# Substitutions in a minibinder against a tail fiber assembly protein

The target is a tail fiber assembly protein from Enterobacterales.

Target sequence: MMRFSVSTQGFYPDTIDYGSTLPADVVPITDEQYSTFLKALNMTQNTFVRVYSDAGVLTISEYRPTPYHTWDDQNNKWVINDEGLKSQKVDQVQFAAQMKAELMTGATKQIDPLQDAVDLDMATDEEKMQLTAWRKYRVLLNRVDASAAPDITWPSIPV

Starting binder sequence: SEESVEEIISEFKFILKDPDKQDKDIQVYKLLKRVKKHENSKEAFKEMYKIAKEKGEEYNAKLVAFFFIRKNPGKTEKDLE

All structures and changes in binding described here come from computation, not from measurement.

## Step 1: F66I

The starting binder is the first template, the best design so far against which a variant is compared. Its Phe66, in helix 4, rests against target Leu103, Gly106, Trp134 and Ile157. With isoleucine there, the design ranks far lower, and no reliable complex is predicted. The shorter, branched side chain probably cannot span this hydrophobic patch.

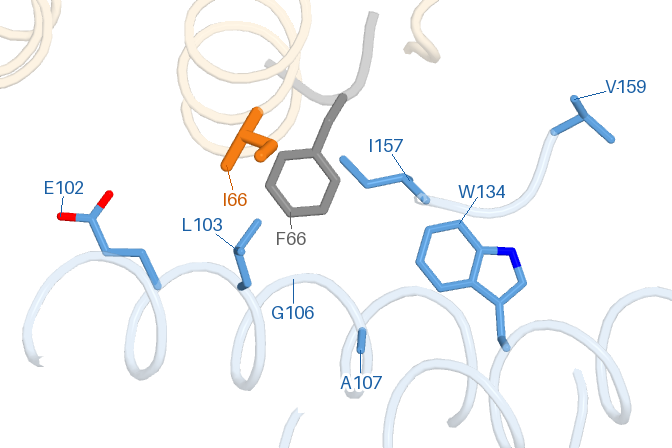
F66I near target Leu103, Gly106, Trp134 and Ile157, with the old side chain in gray, the new one in orange and target residues in blue. Only one of the repeated predictions is pictured each time, with dashes for its possible hydrogen bonds; the discussion ignores those that don't recur across predictions.

## Step 2: Y29T, K30W and K36Y

In binder helix 2, Tyr29 touches target Gln98, Met99 and Glu102 and hydrogen-bonds to the Gln98 backbone. Lys30 lies against target Phe95, and Lys36 forms a salt bridge with target Glu102. The predicted effect of replacing all three is strongly negative, and the binder's placement becomes uncertain. Losing the ring at position 29 may contribute, but its share is not isolated.

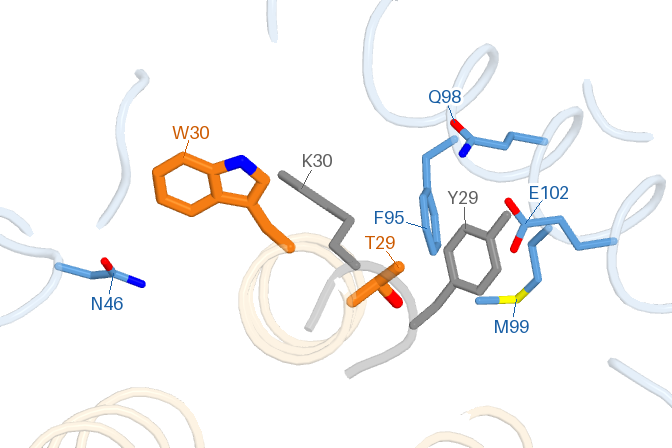
Y29T and K30W near target Phe95, Gln98, Met99 and Glu102.

## Step 3: K62D, F67Y and E77M

Binder Lys62, in helix 4, contacts target Ile157 and Val159 and hydrogen-bonds to the latter's backbone. Nearby Phe67 touches target Glu102, while loop residue Glu77 grazes target Val159. The variant ranks lower. Asp62 keeps the packing without the hydrogen bond, and Tyr67 hardly reaches the target, although Met77 and Ile26 now meet target Val159 and Gln92, respectively. One possible cost is an acidic side chain near the target's C-terminal carboxylate.

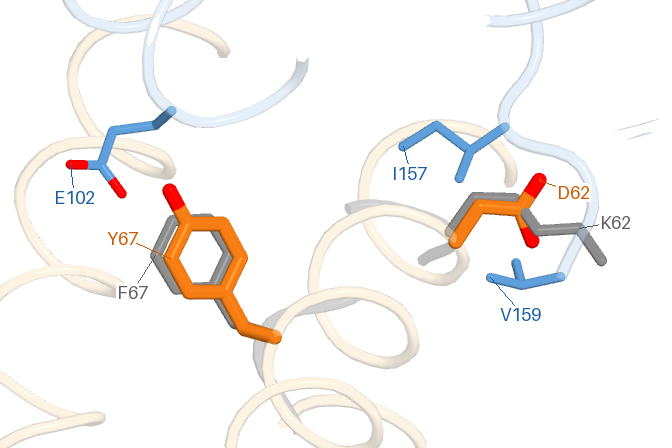
K62D and F67Y with target Glu102, Ile157 and Val159.

## Step 4: Y29I, Y59V and R70V

This step replaces Tyr29, which covers target Gln98, Met99 and Glu102, and two residues of helix 4. Tyr59 contacts target Met99, Trp154 and Ile157, while Arg70 pairs with target Glu102, touches Gly106 and sits near the like-charged Lys109. The set is predicted to be very harmful and yields no dependable binding mode. Small branched residues plausibly lack the reach for these contacts.

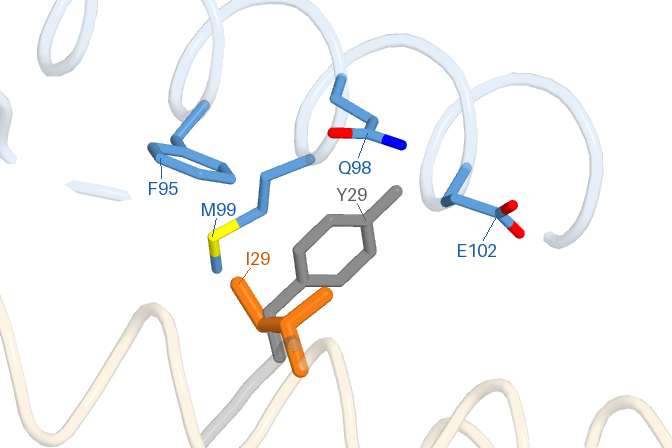
Y29I beside target Phe95, Gln98, Met99 and Glu102.

## Step 5: E77P

Proline replaces the loop residue Glu77, which only brushes target Val159. The predicted effect is neutral, and the template stays. Pro77 settles against target Val159 as binder Ile69 leaves it, Lys62 moves its hydrogen bond to target Ser156, and Tyr29 loses its packing against target Gln98. These shifts appear to cancel.

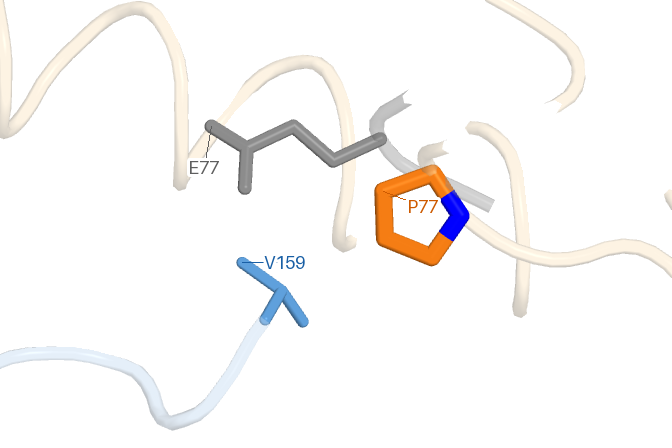
E77P next to target Val159.

## Step 6: F67K

Binder Phe67, which leans on target Glu102, becomes lysine. The design ranks far lower, with no trustworthy model of the complex. The modest original contact does not explain so large a drop, especially as lysine could pair with glutamate. The ring may instead support the binder's own fold.

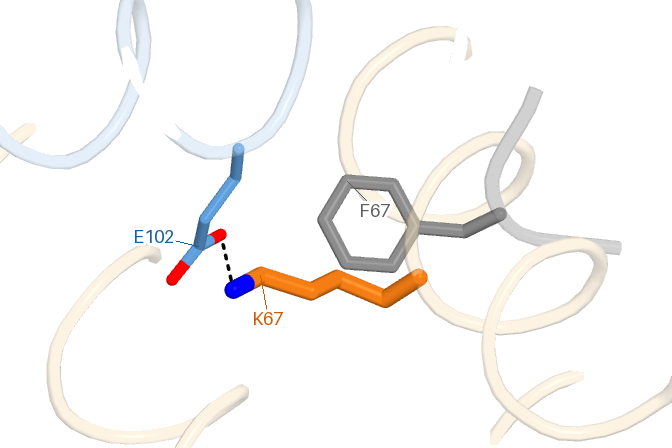
F67K next to target Glu102.

## Step 7: F66Y

This substitution adds a hydroxyl to the binder ring that faces target Leu103, Gly106, Trp134 and Ile157. Its predicted effect is strongly negative, and the binder cannot be placed with confidence. The site probably offers neither room nor a partner for a buried polar group. Together with F66I, this suggests a close fit around phenylalanine.

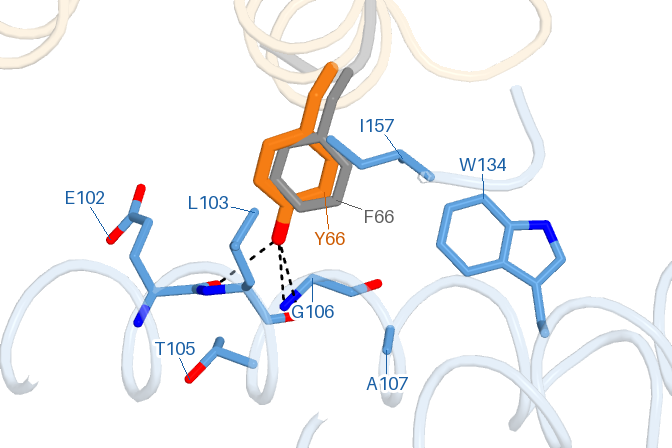
F66Y among target Leu103, Gly106, Trp134 and Ile157.

## Step 8: E11D, K36A and F67M

Glu11, in binder helix 1, has no lasting target contact, whereas Lys36 forms a salt bridge with target Glu102 and Phe67 touches that same residue. Together, the substitutions are predicted to be harmful. None of the new side chains holds a target contact, and binder Lys62 parts from target Ile157. The lost salt bridge or the lost ring could each be responsible.

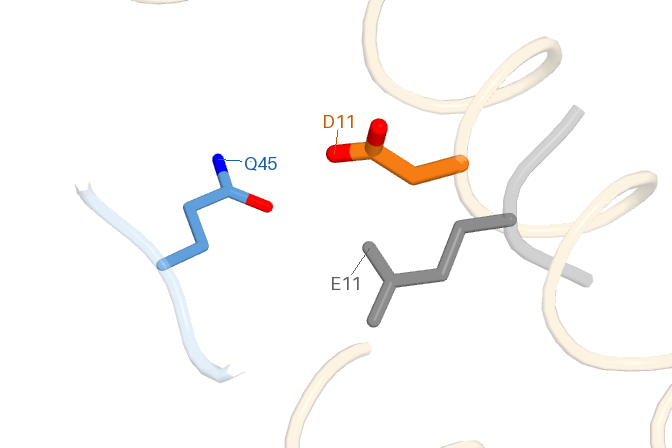
E11D with target Gln45.

## Step 9: Y29F

Binder Tyr29 lies across target Gln98, Met99 and Glu102, with a hydrogen bond to the Gln98 backbone. Removing its hydroxyl has a positive predicted effect, and the variant becomes the template. Phe29 contacts target Phe95, Met99 and Glu102, and binder Ala65 now reaches target Val159. A fully nonpolar ring may sit better on this helix face, outweighing the lost hydrogen bond.

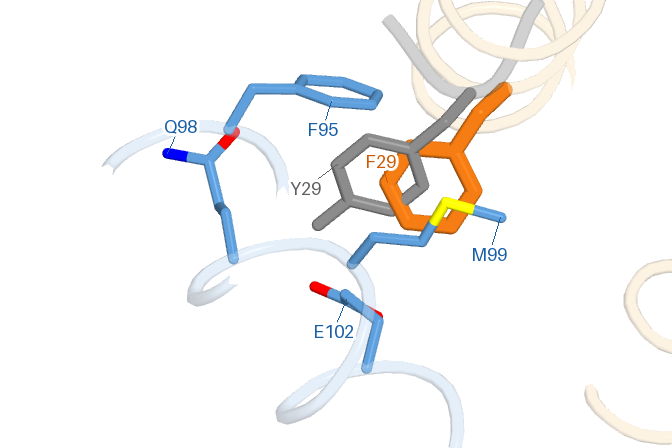
Y29F against target Phe95, Gln98, Met99 and Glu102.

## Step 10: K62N

Asparagine replaces Lys62, which runs along target Ile157 and Val159 and bonds to the Val159 backbone. The variant ranks lower than the template. Asn62 retains only the packing against target Val159, and binder Tyr59 and Leu63 also lose target Ile157. As with aspartate in step 3, the side chain seems too short to secure the target's C-terminal segment.

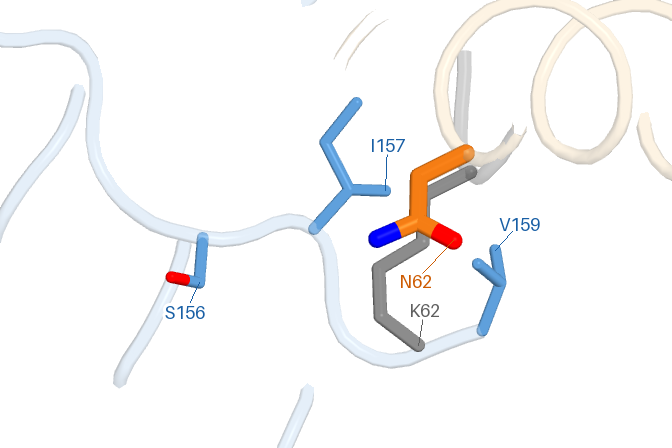
K62N near target Ser156, Ile157 and Val159.

## Step 11: A65S, F66G and I69F

In helix 4, binder Ala65 and Ile69 both touch target Val159, and Phe66 occupies the patch around target Leu103 and Trp134. Changing all three is predicted to be very harmful, leaving no reliable bound arrangement. Removal of the Phe66 ring is a likely cause given steps 1 and 7, though the other substitutions may add to it.

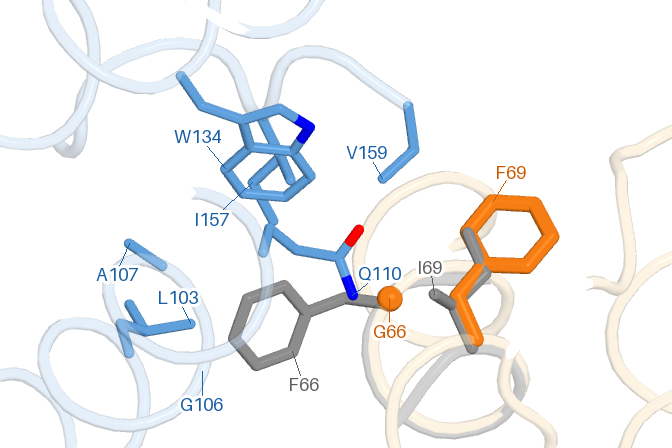
F66G and I69F, overlaid on the template's pose, with target Leu103, Trp134, Ile157 and Val159.

## Step 12: D25Q

Asp25, in binder helix 2, makes no consistent contact with the target. Glutamine here is predicted to be helpful and joins Y29F in the template. Gln25 touches target Met99, probably because a longer, uncharged side chain is better suited to lie beside methionine.

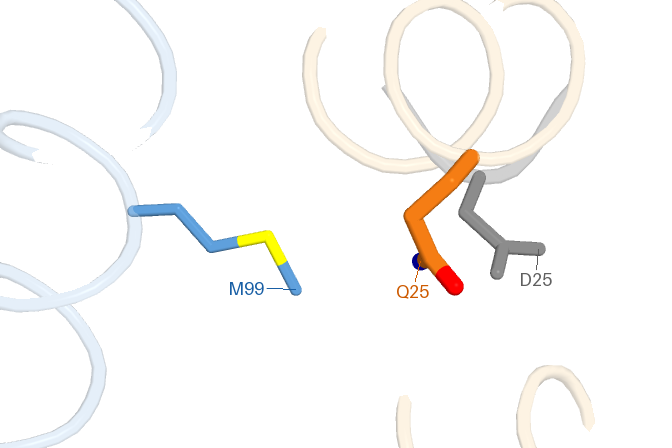
D25Q next to target Met99.

## Step 13: Q22N

Gln22, in helix 2, rests on Pro150 in a target loop. Shortening it to asparagine leaves the ranking essentially unchanged, so the template is kept. Asn22 touches the same proline, suggesting that either amide can serve.

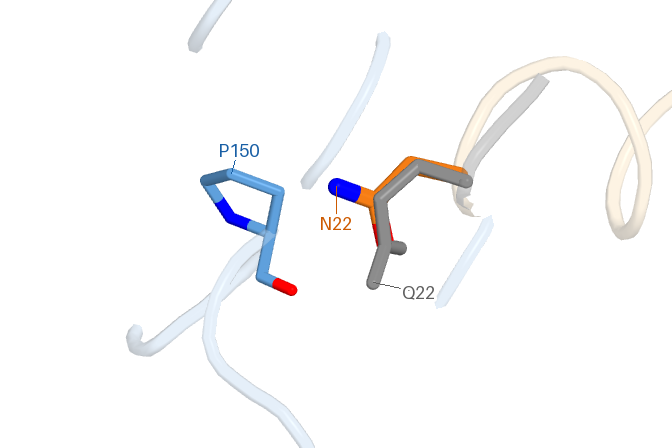
Q22N next to target Pro150.

## Step 14: K30F

In the current template, Lys30 has no stable target contact. Phenylalanine in its place is predicted to be harmless but brings no clear gain, and the template stands. Phe30 meets target Phe95 and Gln98, while Phe29 trades target Gln98 for Leu103. Binder Lys33 takes over from Lys36 in the salt bridge to target Glu102, and Gln25 loses target Met99. The losses may offset the new packing.

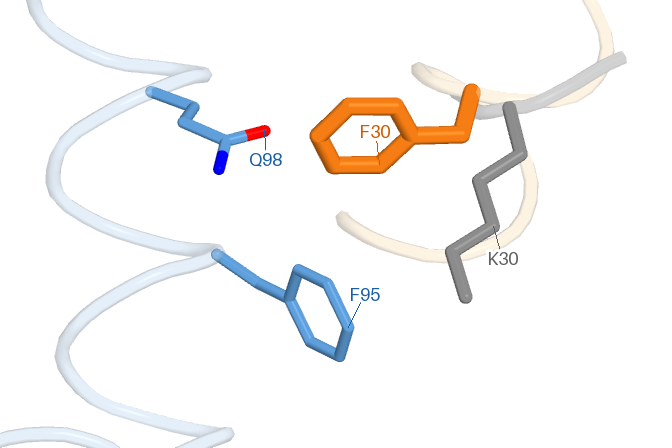
K30F beside target Phe95 and Gln98.

## Step 15: Q22L, Y59I and K62V

Binder Gln22 touches target Pro150, Tyr59 spans target Met99, Trp154 and Ile157, and Lys62 holds target Ile157 and Val159. With aliphatic residues at all three positions, the design ranks far lower and has no well-defined placement. Hydrophobicity alone apparently cannot replace the shape and hydrogen bonding of the originals, although the individual effects are unresolved.

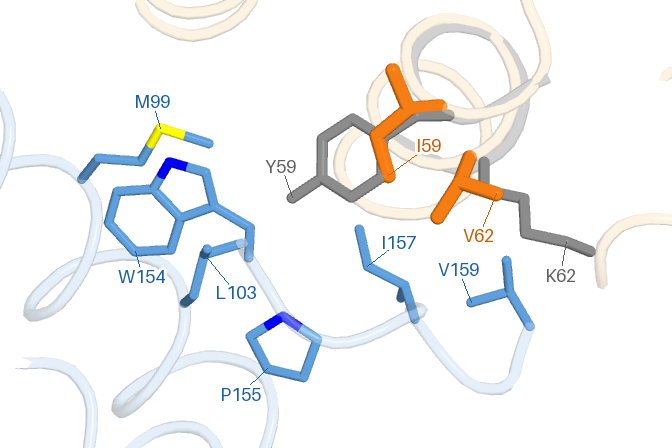
Y59I and K62V, overlaid on the template's pose, with target Met99, Trp154, Ile157 and Val159.

## Step 16: E39S

Glu39 lies in a binder loop away from the target. Its replacement by serine has a negligible predicted effect and is not carried forward. Ser39 also makes no steady contact, which likely explains the tolerance.

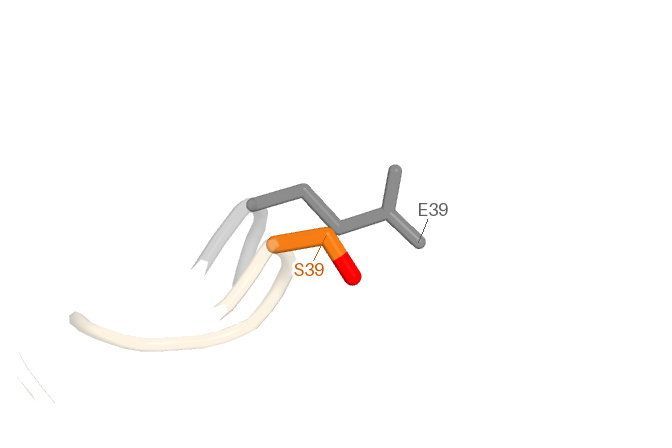
E39S, with no target residue near enough to show.

## Step 17: D23E

Binder Asp23, in helix 2, does not persistently touch the target. The glutamate variant ranks about level with the template, which is retained. Glu23 keeps the charge and gains no contact, so the interface presumably changes little.

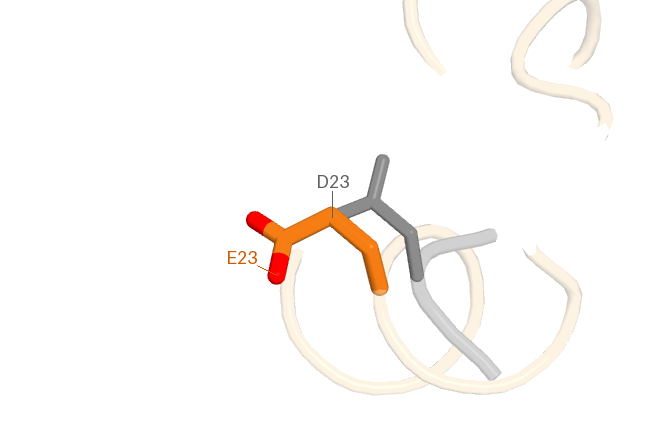
D23E, with no target residue within drawing range.

## Step 18: Q22N, D23E and K30F

This step combines the substitutions of steps 13, 14 and 17. In the template, Gln22 touches target Pro150, while Asp23 and Lys30 have no lasting target contacts. The combination ranks higher and becomes the template.

Asn22 both touches target Pro150 and hydrogen-bonds to its backbone, Phe30 lies against target Phe95 and Gln98, and Glu23 stays off the interface. Binder Ile26 takes the place of Gln25 against target Met99, and Lys36 and Phe67 lose target Glu102. Since each substitution is neutral alone, the gain may reflect a small shift of helix 2 that lets the hydrogen bond and the aromatic packing form together.

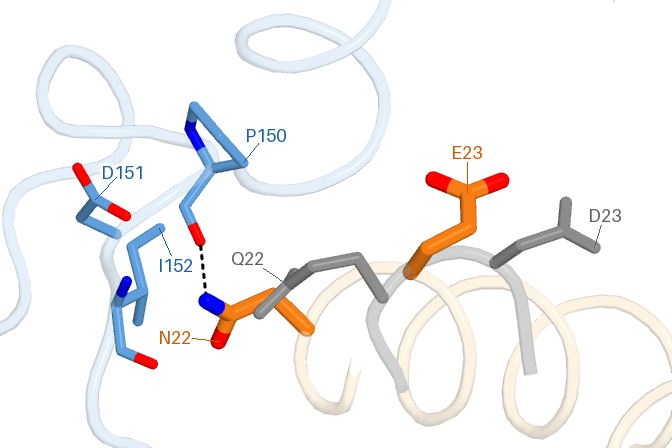
Q22N and D23E near target Pro150, Asp151 and Ile152.

## The design with Q22N, D23E, D25Q, Y29F and K30F

The variant from step 18 is the best overall. It ranks far higher than the starting binder, and its interface is predicted with confidence.

Final binder sequence: SEESVEEIISEFKFILKDPDKNEKQIQVFFLLKRVKKHENSKEAFKEMYKIAKEKGEEYNAKLVAFFFIRKNPGKTEKDLE

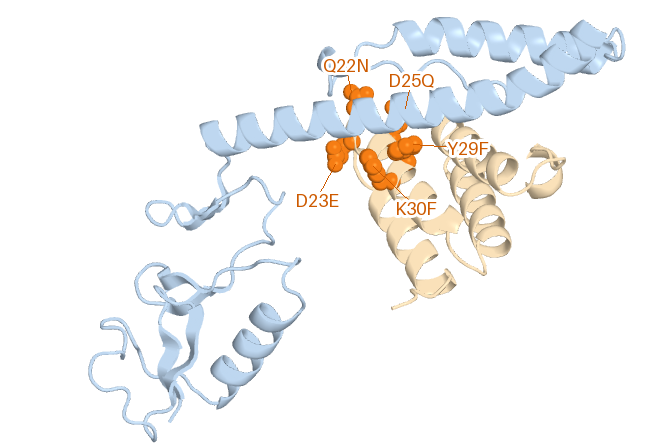
The whole final complex, with the target in pale blue, the binder in pale orange and side chains that differ from the start as orange spheres.

## What the predictions favor

The predictions favor a largely hydrophobic binder face built from two helices. On helix 4, they call for phenylalanine at position 66 against target Leu103, Gly106, Trp134 and Ile157, and a long lysine at 62 that reaches the backbone of target Val159. Binder Tyr59, Leu63, Ala65 and Ile69 line the target's C-terminal segment, and Arg70 pairs with target Glu102, though none of these is varied alone.

On helix 2, the predictions prefer phenylalanine to tyrosine at 29 and glutamine to aspartate at 25. Binder Ile26, Phe29 and Phe30 cover the target helix around Phe95 and Met99, while Asn22 bonds to the backbone of target Pro150. Asn22 and Phe30 show a predicted benefit only in the combination that also includes Glu23.

Substitutions to avoid are isoleucine or tyrosine at 66, a short side chain at 62, and lysine at 67, where phenylalanine is favored even without a lasting target contact. Every set that exchanges the ring at 29 or 59 for a small branched residue also ranks far lower. The single substitutions at loop positions 39 and 77 make little predicted difference.